# Mutating a minibinder against a bacterial HIT family protein

The target is a bacterial HIT family protein.

Target sequence: MNDCIFCRIASGSVDPDLTVYEDAHVFIQISLHQKTGNRGHLLVIPKQHVANLFESPDELDAPLFSAIRRASTAVKKAFAADGIQIRQNNEAAAGQDVFHLHFHVIPRYHEDAFDRSHYELVPEEDRRNLADRINGHIH

Starting minibinder sequence: SDEFWEVYYDGIVDGEEIRFPFLLVVDDGKLVAYQAELDNSPERRLFPEAKKIALEAIRKGEPGEIKNPEKNRTITVKLR

The predicted pose of the binder on its target:
Amino acid sequence: MNDCIFCRIASGSVDPDLTVYEDAHVFIQISLHQKTGNRGHLLVIPKQHVANLFESPDELDAPLFSAIRRASTAVKKAFAADGIQIRQNNEAAAGQDVFHLHFHVIPRYHEDAFDRSHYELVPEEDRRNLADRINGHIH
Amino acid sequence: SDEFWEVYYDGIVDGEEIRFPFLLVVDDGKLVAYQAELDNSPERRLFPEAKKIALEAIRKGEPGEIKNPEKNRTITVKLR
């Protein structure tokens, strides 16, 4: 049985150093997985455990959308992105592998190598540096 | 208390280089959470075996590189 990593983060039982924004409903985190050419990849995550979009209560709609816009705006400014990709997967067939609703917010650049690049686990020192850059733009 | 293990899969499958990392959270030998970024990638089908191998190594106290030359695969398990 897999426990939910995002619930552990939301409850404070896992180190929250990756969190760059938090309110009553949502938190925004530096993604552990990032591609080298697309640093600044954030996750927007509701604190309430809901598996996917279909299970999300209406009361999360506005907080989630507002947080996605906040994250997107911050990443675009902090990393001078040419565009922002938002990705959200529902259920295993669509590629969901952590069953707690979350939205990826990804900085993109003209002719970047995103589609042919591999994800890396971002070292702790680099994640702290990314957090510092994002914190200047997300509040 | 929770231990955070980084796991790296490196292999050649059907002539293609396959590389992906993931995180395992282990408490007293029990897997309590994981995080992987696989989407609908071909790597997704390899994750269950990679996770099993990494957990066995963690439980035996034998992390590090786990090579299978016959399958052209290395799984690296590192305490974070």

All structures and changes in binding described here are computed predictions, not measurements.

## E37K + R80E

Predicted binding by the E37K + R80E mutant falls far behind that of the starting design. Binder loop residue E37 originally lies against target H33 and Y119 and forms a salt bridge with target R87, while binder R80 sits near the like-charged target R127. The mutant cannot be placed reliably on the target. Lysine facing R87 plausibly turns attraction into repulsion, although the two charge reversals are not separated. Both are dropped.

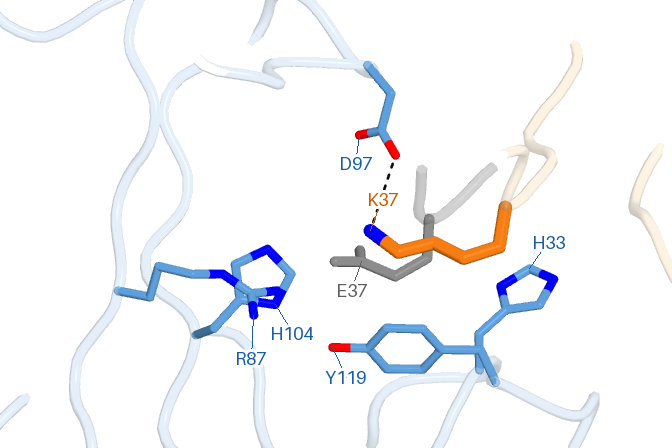
Binder E37K, with the old side chain in gray, the new one in orange, and target H33, R87, D97, H104 and Y119 in blue. These views use one predicted model apiece and draw its polar contacts as dashes; the text follows the consensus of the predictions, so the two can differ.

## Y34D + N40P

As a result of Y34D + N40P, predicted affinity decreases. Y34, on the binder's third strand, hydrogen-bonds to the backbone of target D97, whereas binder loop residue N40 has no stable contact. The mutant's binding mode is uncertain. Aspartate probably loses that bond and brings negative charge near D97, and proline may distort the loop. The starting design stays.

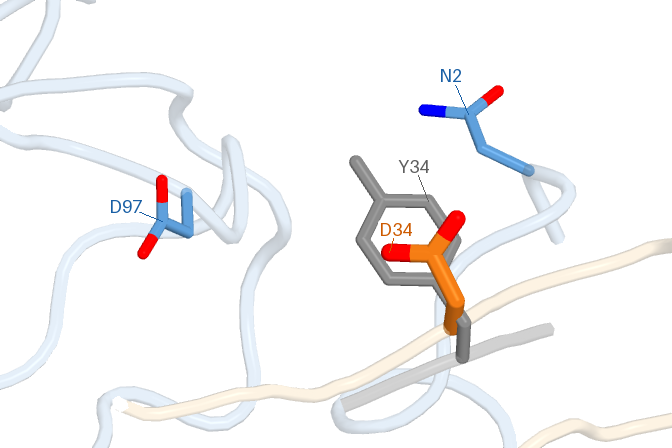
Binder Y34D with target N2 and D97.

## F4Y

Modelled binding after F4Y is stronger. Both rings rest against target V14 from the binder's first strand, but tyrosine adds a hydroxyl that could reach nearby polar groups. Elsewhere, binder Q35 gains contact with target L32, and binder E37 gains a hydrogen bond to target H104 while approaching the like-charged target D97. The benefit may come from keeping the aromatic packing while the interface settles differently. F4Y is carried forward as the best design so far.

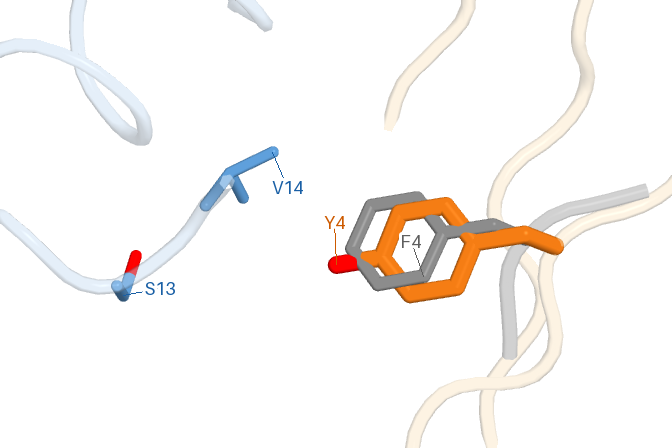
Binder F4Y with target S13 and V14.

## D2E

D2E has essentially no predicted effect on binding to the target. Either acid at this binder loop position forms a salt bridge with target R8, suggesting that the pairing tolerates an extra methylene. Binder R80 also gains a salt bridge with target D15, with no evident benefit. D2E is not kept here.

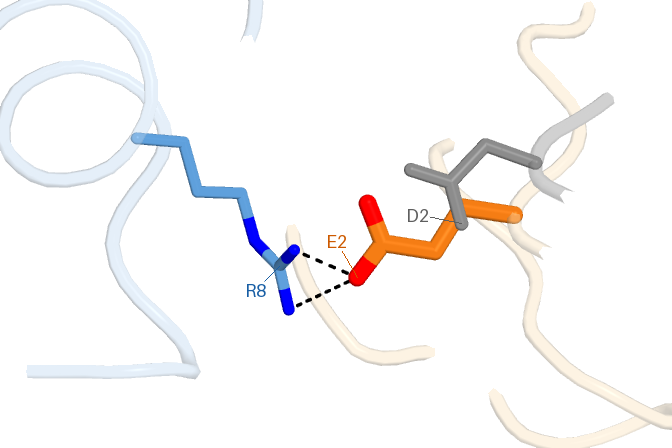
Binder D2E with target R8.

## Y34L + E37R

With Y34L + E37R, the modelled association with the target seems to deteriorate sharply. No reliable placement emerges, so only the old contacts offer clues. Leucine lacks the hydroxyl that binder Y34 can offer the target D97 backbone. Arginine puts a long cation where binder E37 paired with target R87 and hydrogen-bonded to target H104. Either could be costly, and neither is kept.

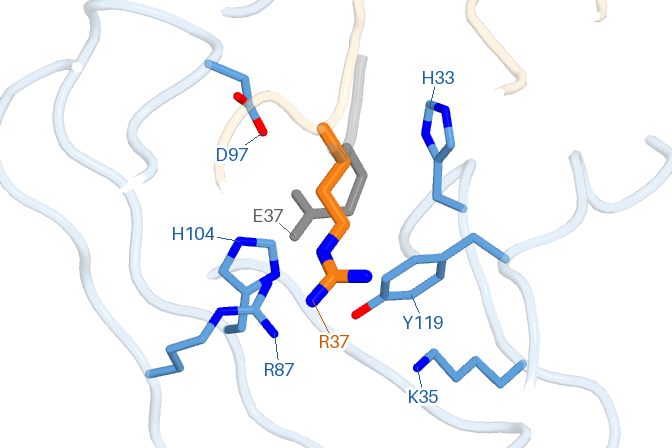
Binder E37R, laid onto the earlier design's pose, with target H33, K35, R87, D97, H104 and Y119.

## W5Y + K52E

Computed binding by the W5Y + K52E mutant trails that of the best design so far. Neither binder position, on the first strand and first helix respectively, touches the target consistently before or after. Even so, binder R19 loses contact with target H118, and binder L23 and Q35 come away from target L32. An indirect change in the binder's shape is possible. The pair is dropped.

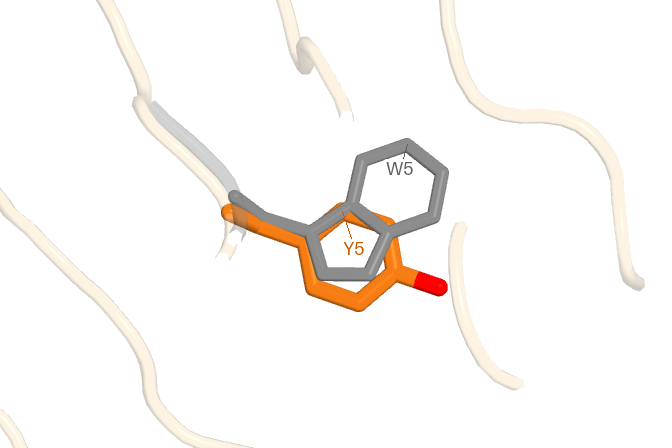
Binder W5Y, with no target residue close enough to draw.

## R19M + E37D

As a result of R19M + E37D, predicted affinity decreases greatly. R19, on the binder's second strand, lies against target H118 beforehand; the mutant's contacts are too uncertain to describe. Aspartate preserves the charge of binder E37 but may be too short to reach target R87 and H104 well. Methionine also removes a positive charge, so length is only one possible cause. Neither mutation is kept.

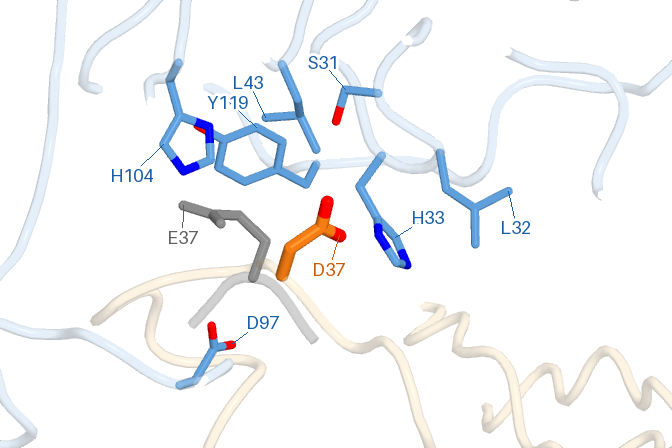
Binder E37D with nearby target residues, including H33, D97, H104 and Y119.

## E6D

Predicted binding after E6D is weaker. This first-strand binder residue still touches target L121, but binder P21 loses its own contact with L121 and trades its backbone hydrogen bond to target H33 for simple packing. Binder Q35 also leaves target L32. New salt bridges, from binder D39 to target R87 and binder R80 to target D15, apparently do not compensate. The binder keeps E6.

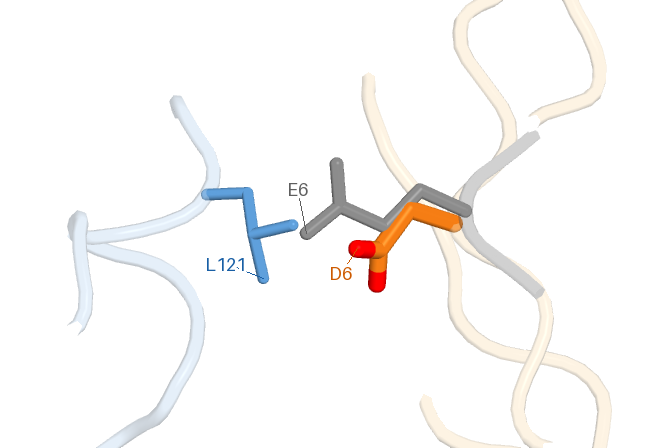
Binder E6D with target L121.

## R73E

R73E is predicted to be unfavorable for binding the target. Neither residue at this position on the binder's fifth strand makes a lasting target contact. Binder Q35 gains contact with target H33, but binder E37 loses its hydrogen bond to target H104, and binder D39 its salt bridge with target K35. How the charge reversal would cause these shifts is unclear. The binder keeps R73.

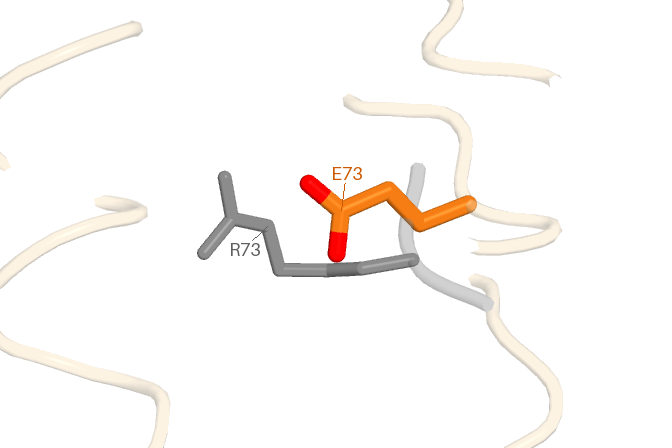
Binder R73E, with no target residue close enough to draw.

## R44A

With R44A, the computed association seems to deteriorate greatly. R44 reaches from the binder's first helix to target G95, and alanine loses that contact. Binder L23, Q35 and E37 also lose their respective links to target L32, I5 and H104, although Q35 gains target H33 and binder D39 pairs with target R87. Glycine leaves its backbone accessible, and a long side chain lying against it may steady the wider interface. R44 stays.

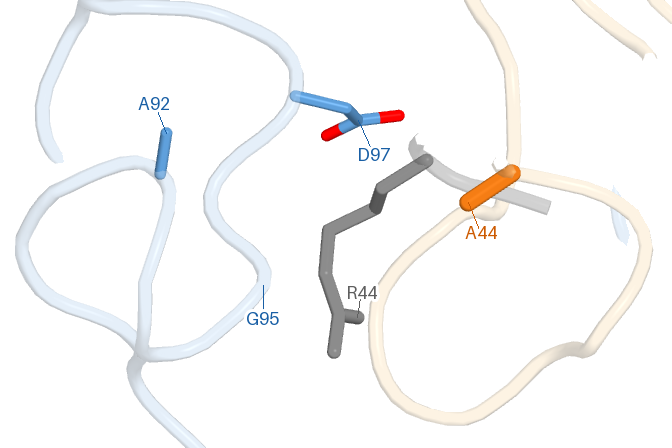
Binder R44A with target A92, G95 and D97.

## F22K + E37L

Predicted binding by the F22K + E37L mutant falls far below that of the best design so far. F22, on the binder's second strand, only grazes target H33 and L121, and the mutant has no dependable bound arrangement. Leucine cannot reproduce the polar bonds from binder E37 to target R87 and H104, while lysine in place of F22 might disturb the binder's own packing. Both are discarded.

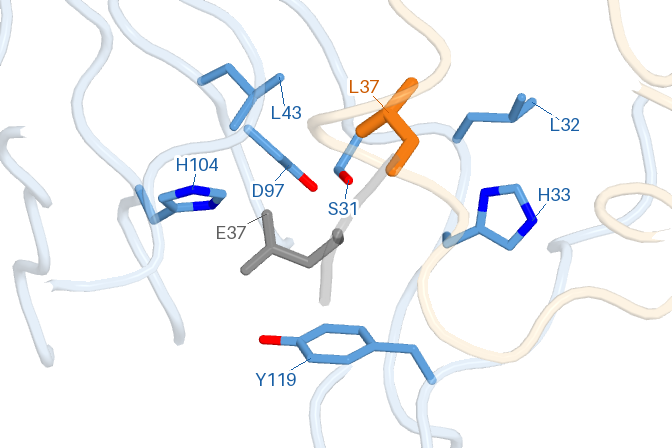
Binder E37L with nearby target residues, including L32, H33, H104 and Y119.

## D2E + P42E

As a result of D2E + P42E, predicted affinity increases greatly. Binder E2 keeps the salt bridge with target R8, and position 42, in the binder's first helix, has no stable target contact either way. Binder R19 gains a backbone hydrogen bond to target H118, and binder R80 a salt bridge with target D15.

D2E alone gives that same R80 bridge without benefit, which points to P42E, either by itself or together with D2E. Replacing proline may relax the helix, or the added charge may help, but direct contacts do not settle this. Both mutations join F4Y in the best design so far.

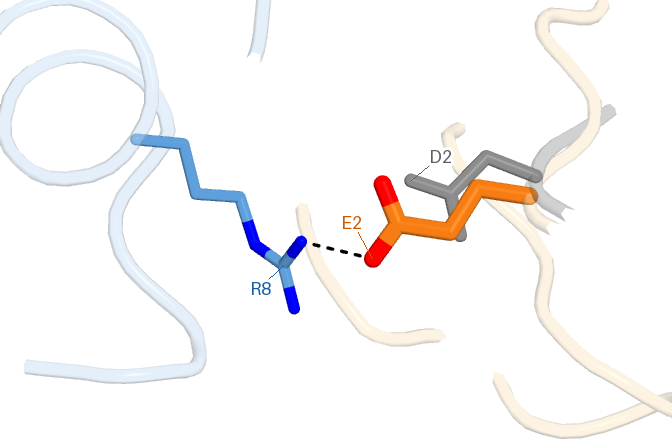
Binder D2E, from the D2E + P42E mutant, with target R8.

## A33L

Modelled binding after A33L is much weaker. Alanine on the binder's third strand fits against target I5, while leucine also reaches target D3, C4 and R8. Meanwhile, the hydrogen bonds from binder P21 to target H33 and from binder Y34 to target D97 disappear. The extra bulk probably wedges the surfaces out of alignment, so touching more residues need not mean a better fit. A33 stays.

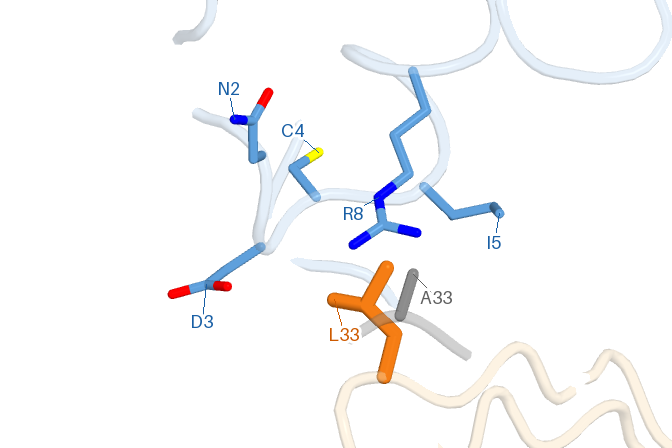
Binder A33L with target N2, D3, C4, I5 and R8.

## Q35Y + R80K

Q35Y + R80K is predicted to be highly unfavorable for binding. Glutamine on the binder's third strand contacts target I5 and L32; tyrosine contacts target I5, F6, H33, L43 and V98. Binder K80 loses the bridge to target D15 but remains near target R127. Binder P21 loses its hydrogen bond to target H33 and its contact with target L121. As with A33L, bulk may displace the neighboring strand, though R80K could contribute. Neither is kept.

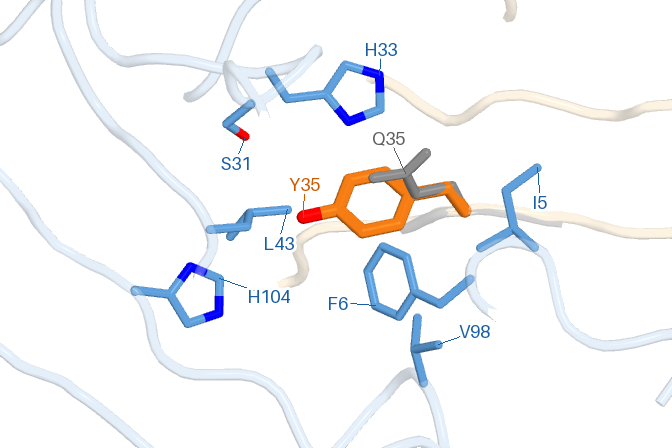
Binder Q35Y with nearby target residues, including I5, F6, H33, L43 and V98.

## P21A + R44I

With P21A + R44I, the predicted association seems to deteriorate. On the binder's second strand, A21 retains proline's backbone hydrogen bond to target H33 and contact with target L121, but no longer reaches target Y119 or E120. Binder I44 only brushes target G95, and binder R19 loses its hydrogen bond to target H118. Thinner packing at either site could explain the loss. The pair is dropped.

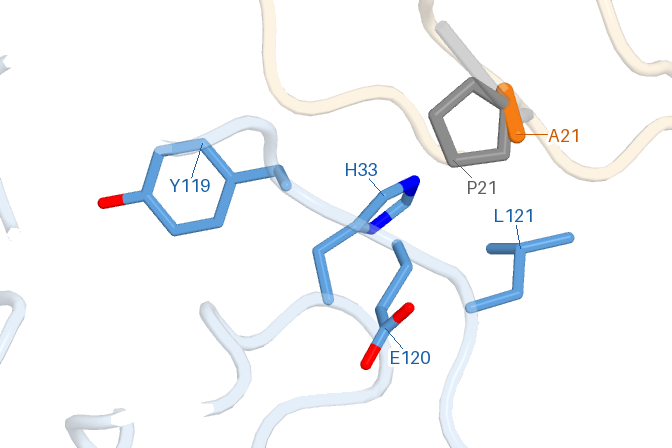
Binder P21A with target H33, Y119, E120 and L121.

## P21I + R80Y

Computed binding by the P21I + R80Y mutant lags far behind that of the best design so far. Binder I21 still covers target Y119, E120 and L121, but touches target H33 without the backbone hydrogen bond. Binder Y80 gives up the bridge to target D15 for contact with target L121 and a hydrogen bond to target R127. Binder Y8 and L23 lose target L121 and L32, respectively. The branched isoleucine may shift its strand, but its effect is not isolated. Neither mutation is kept.

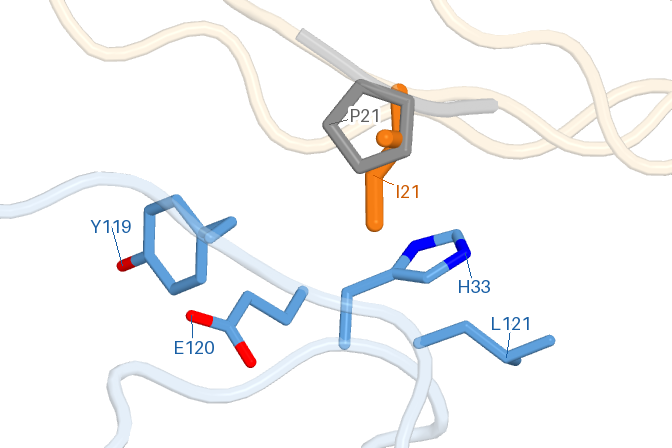
Binder P21I with target H33, Y119, E120 and L121.

## Final design: D2E + F4Y + P42E

The best design overall carries D2E + F4Y + P42E. Its interface is modelled with confidence, and it is predicted to bind far better than the starting design.

Final sequence: SEEYWEVYYDGIVDGEEIRFPFLLVVDDGKLVAYQAELDNSEERRLFPEAKKIALEAIRKGEPGEIKNPEKNRTITVKLR

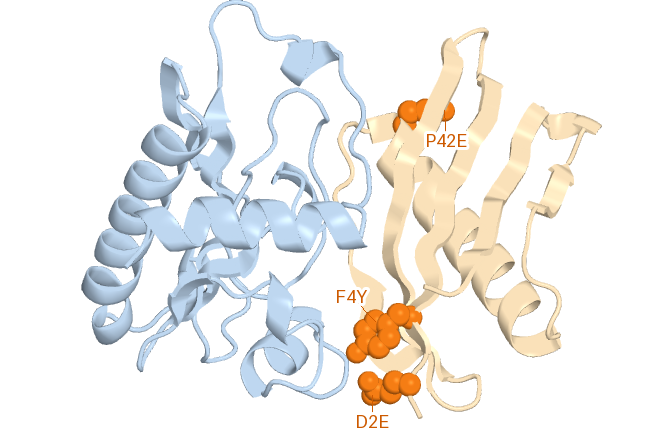
The final complex, with the target in pale blue, the binder in pale orange, and side chains that differ from the start as orange spheres.

## What this target wants from a binder

The predictions favor glutamate at binder position 37, paired with target R87 and lying against target H33 and Y119. Every mutant replacing it fares far worse, even with aspartate, although each carries a second mutation. They also favor binder P21, which combines packing along target Y119 to L121 with a backbone hydrogen bond to target H33, and binder Y34, which bonds to the target D97 backbone.

Around these, the predictions prefer tyrosine at binder position 4, which in the final complex touches target V14 and hydrogen-bonds to the target S13 backbone. Glutamate suits position 6 beside target L121, a long arginine suits position 44 against target G95, and either acid at position 2 pairs with target R8. Glutamate is favored over proline at position 42, at least alongside binder E2.

The predictions argue against shortening binder E6 or R44, and against adding bulk at A33 and possibly Q35, both facing target I5. Every mutant seen to lose the backbone hydrogen bond to target H33 fares worse, whatever contacts it gains. Positions without direct contacts also need care, since R73E and W5Y + K52E both weaken predicted binding.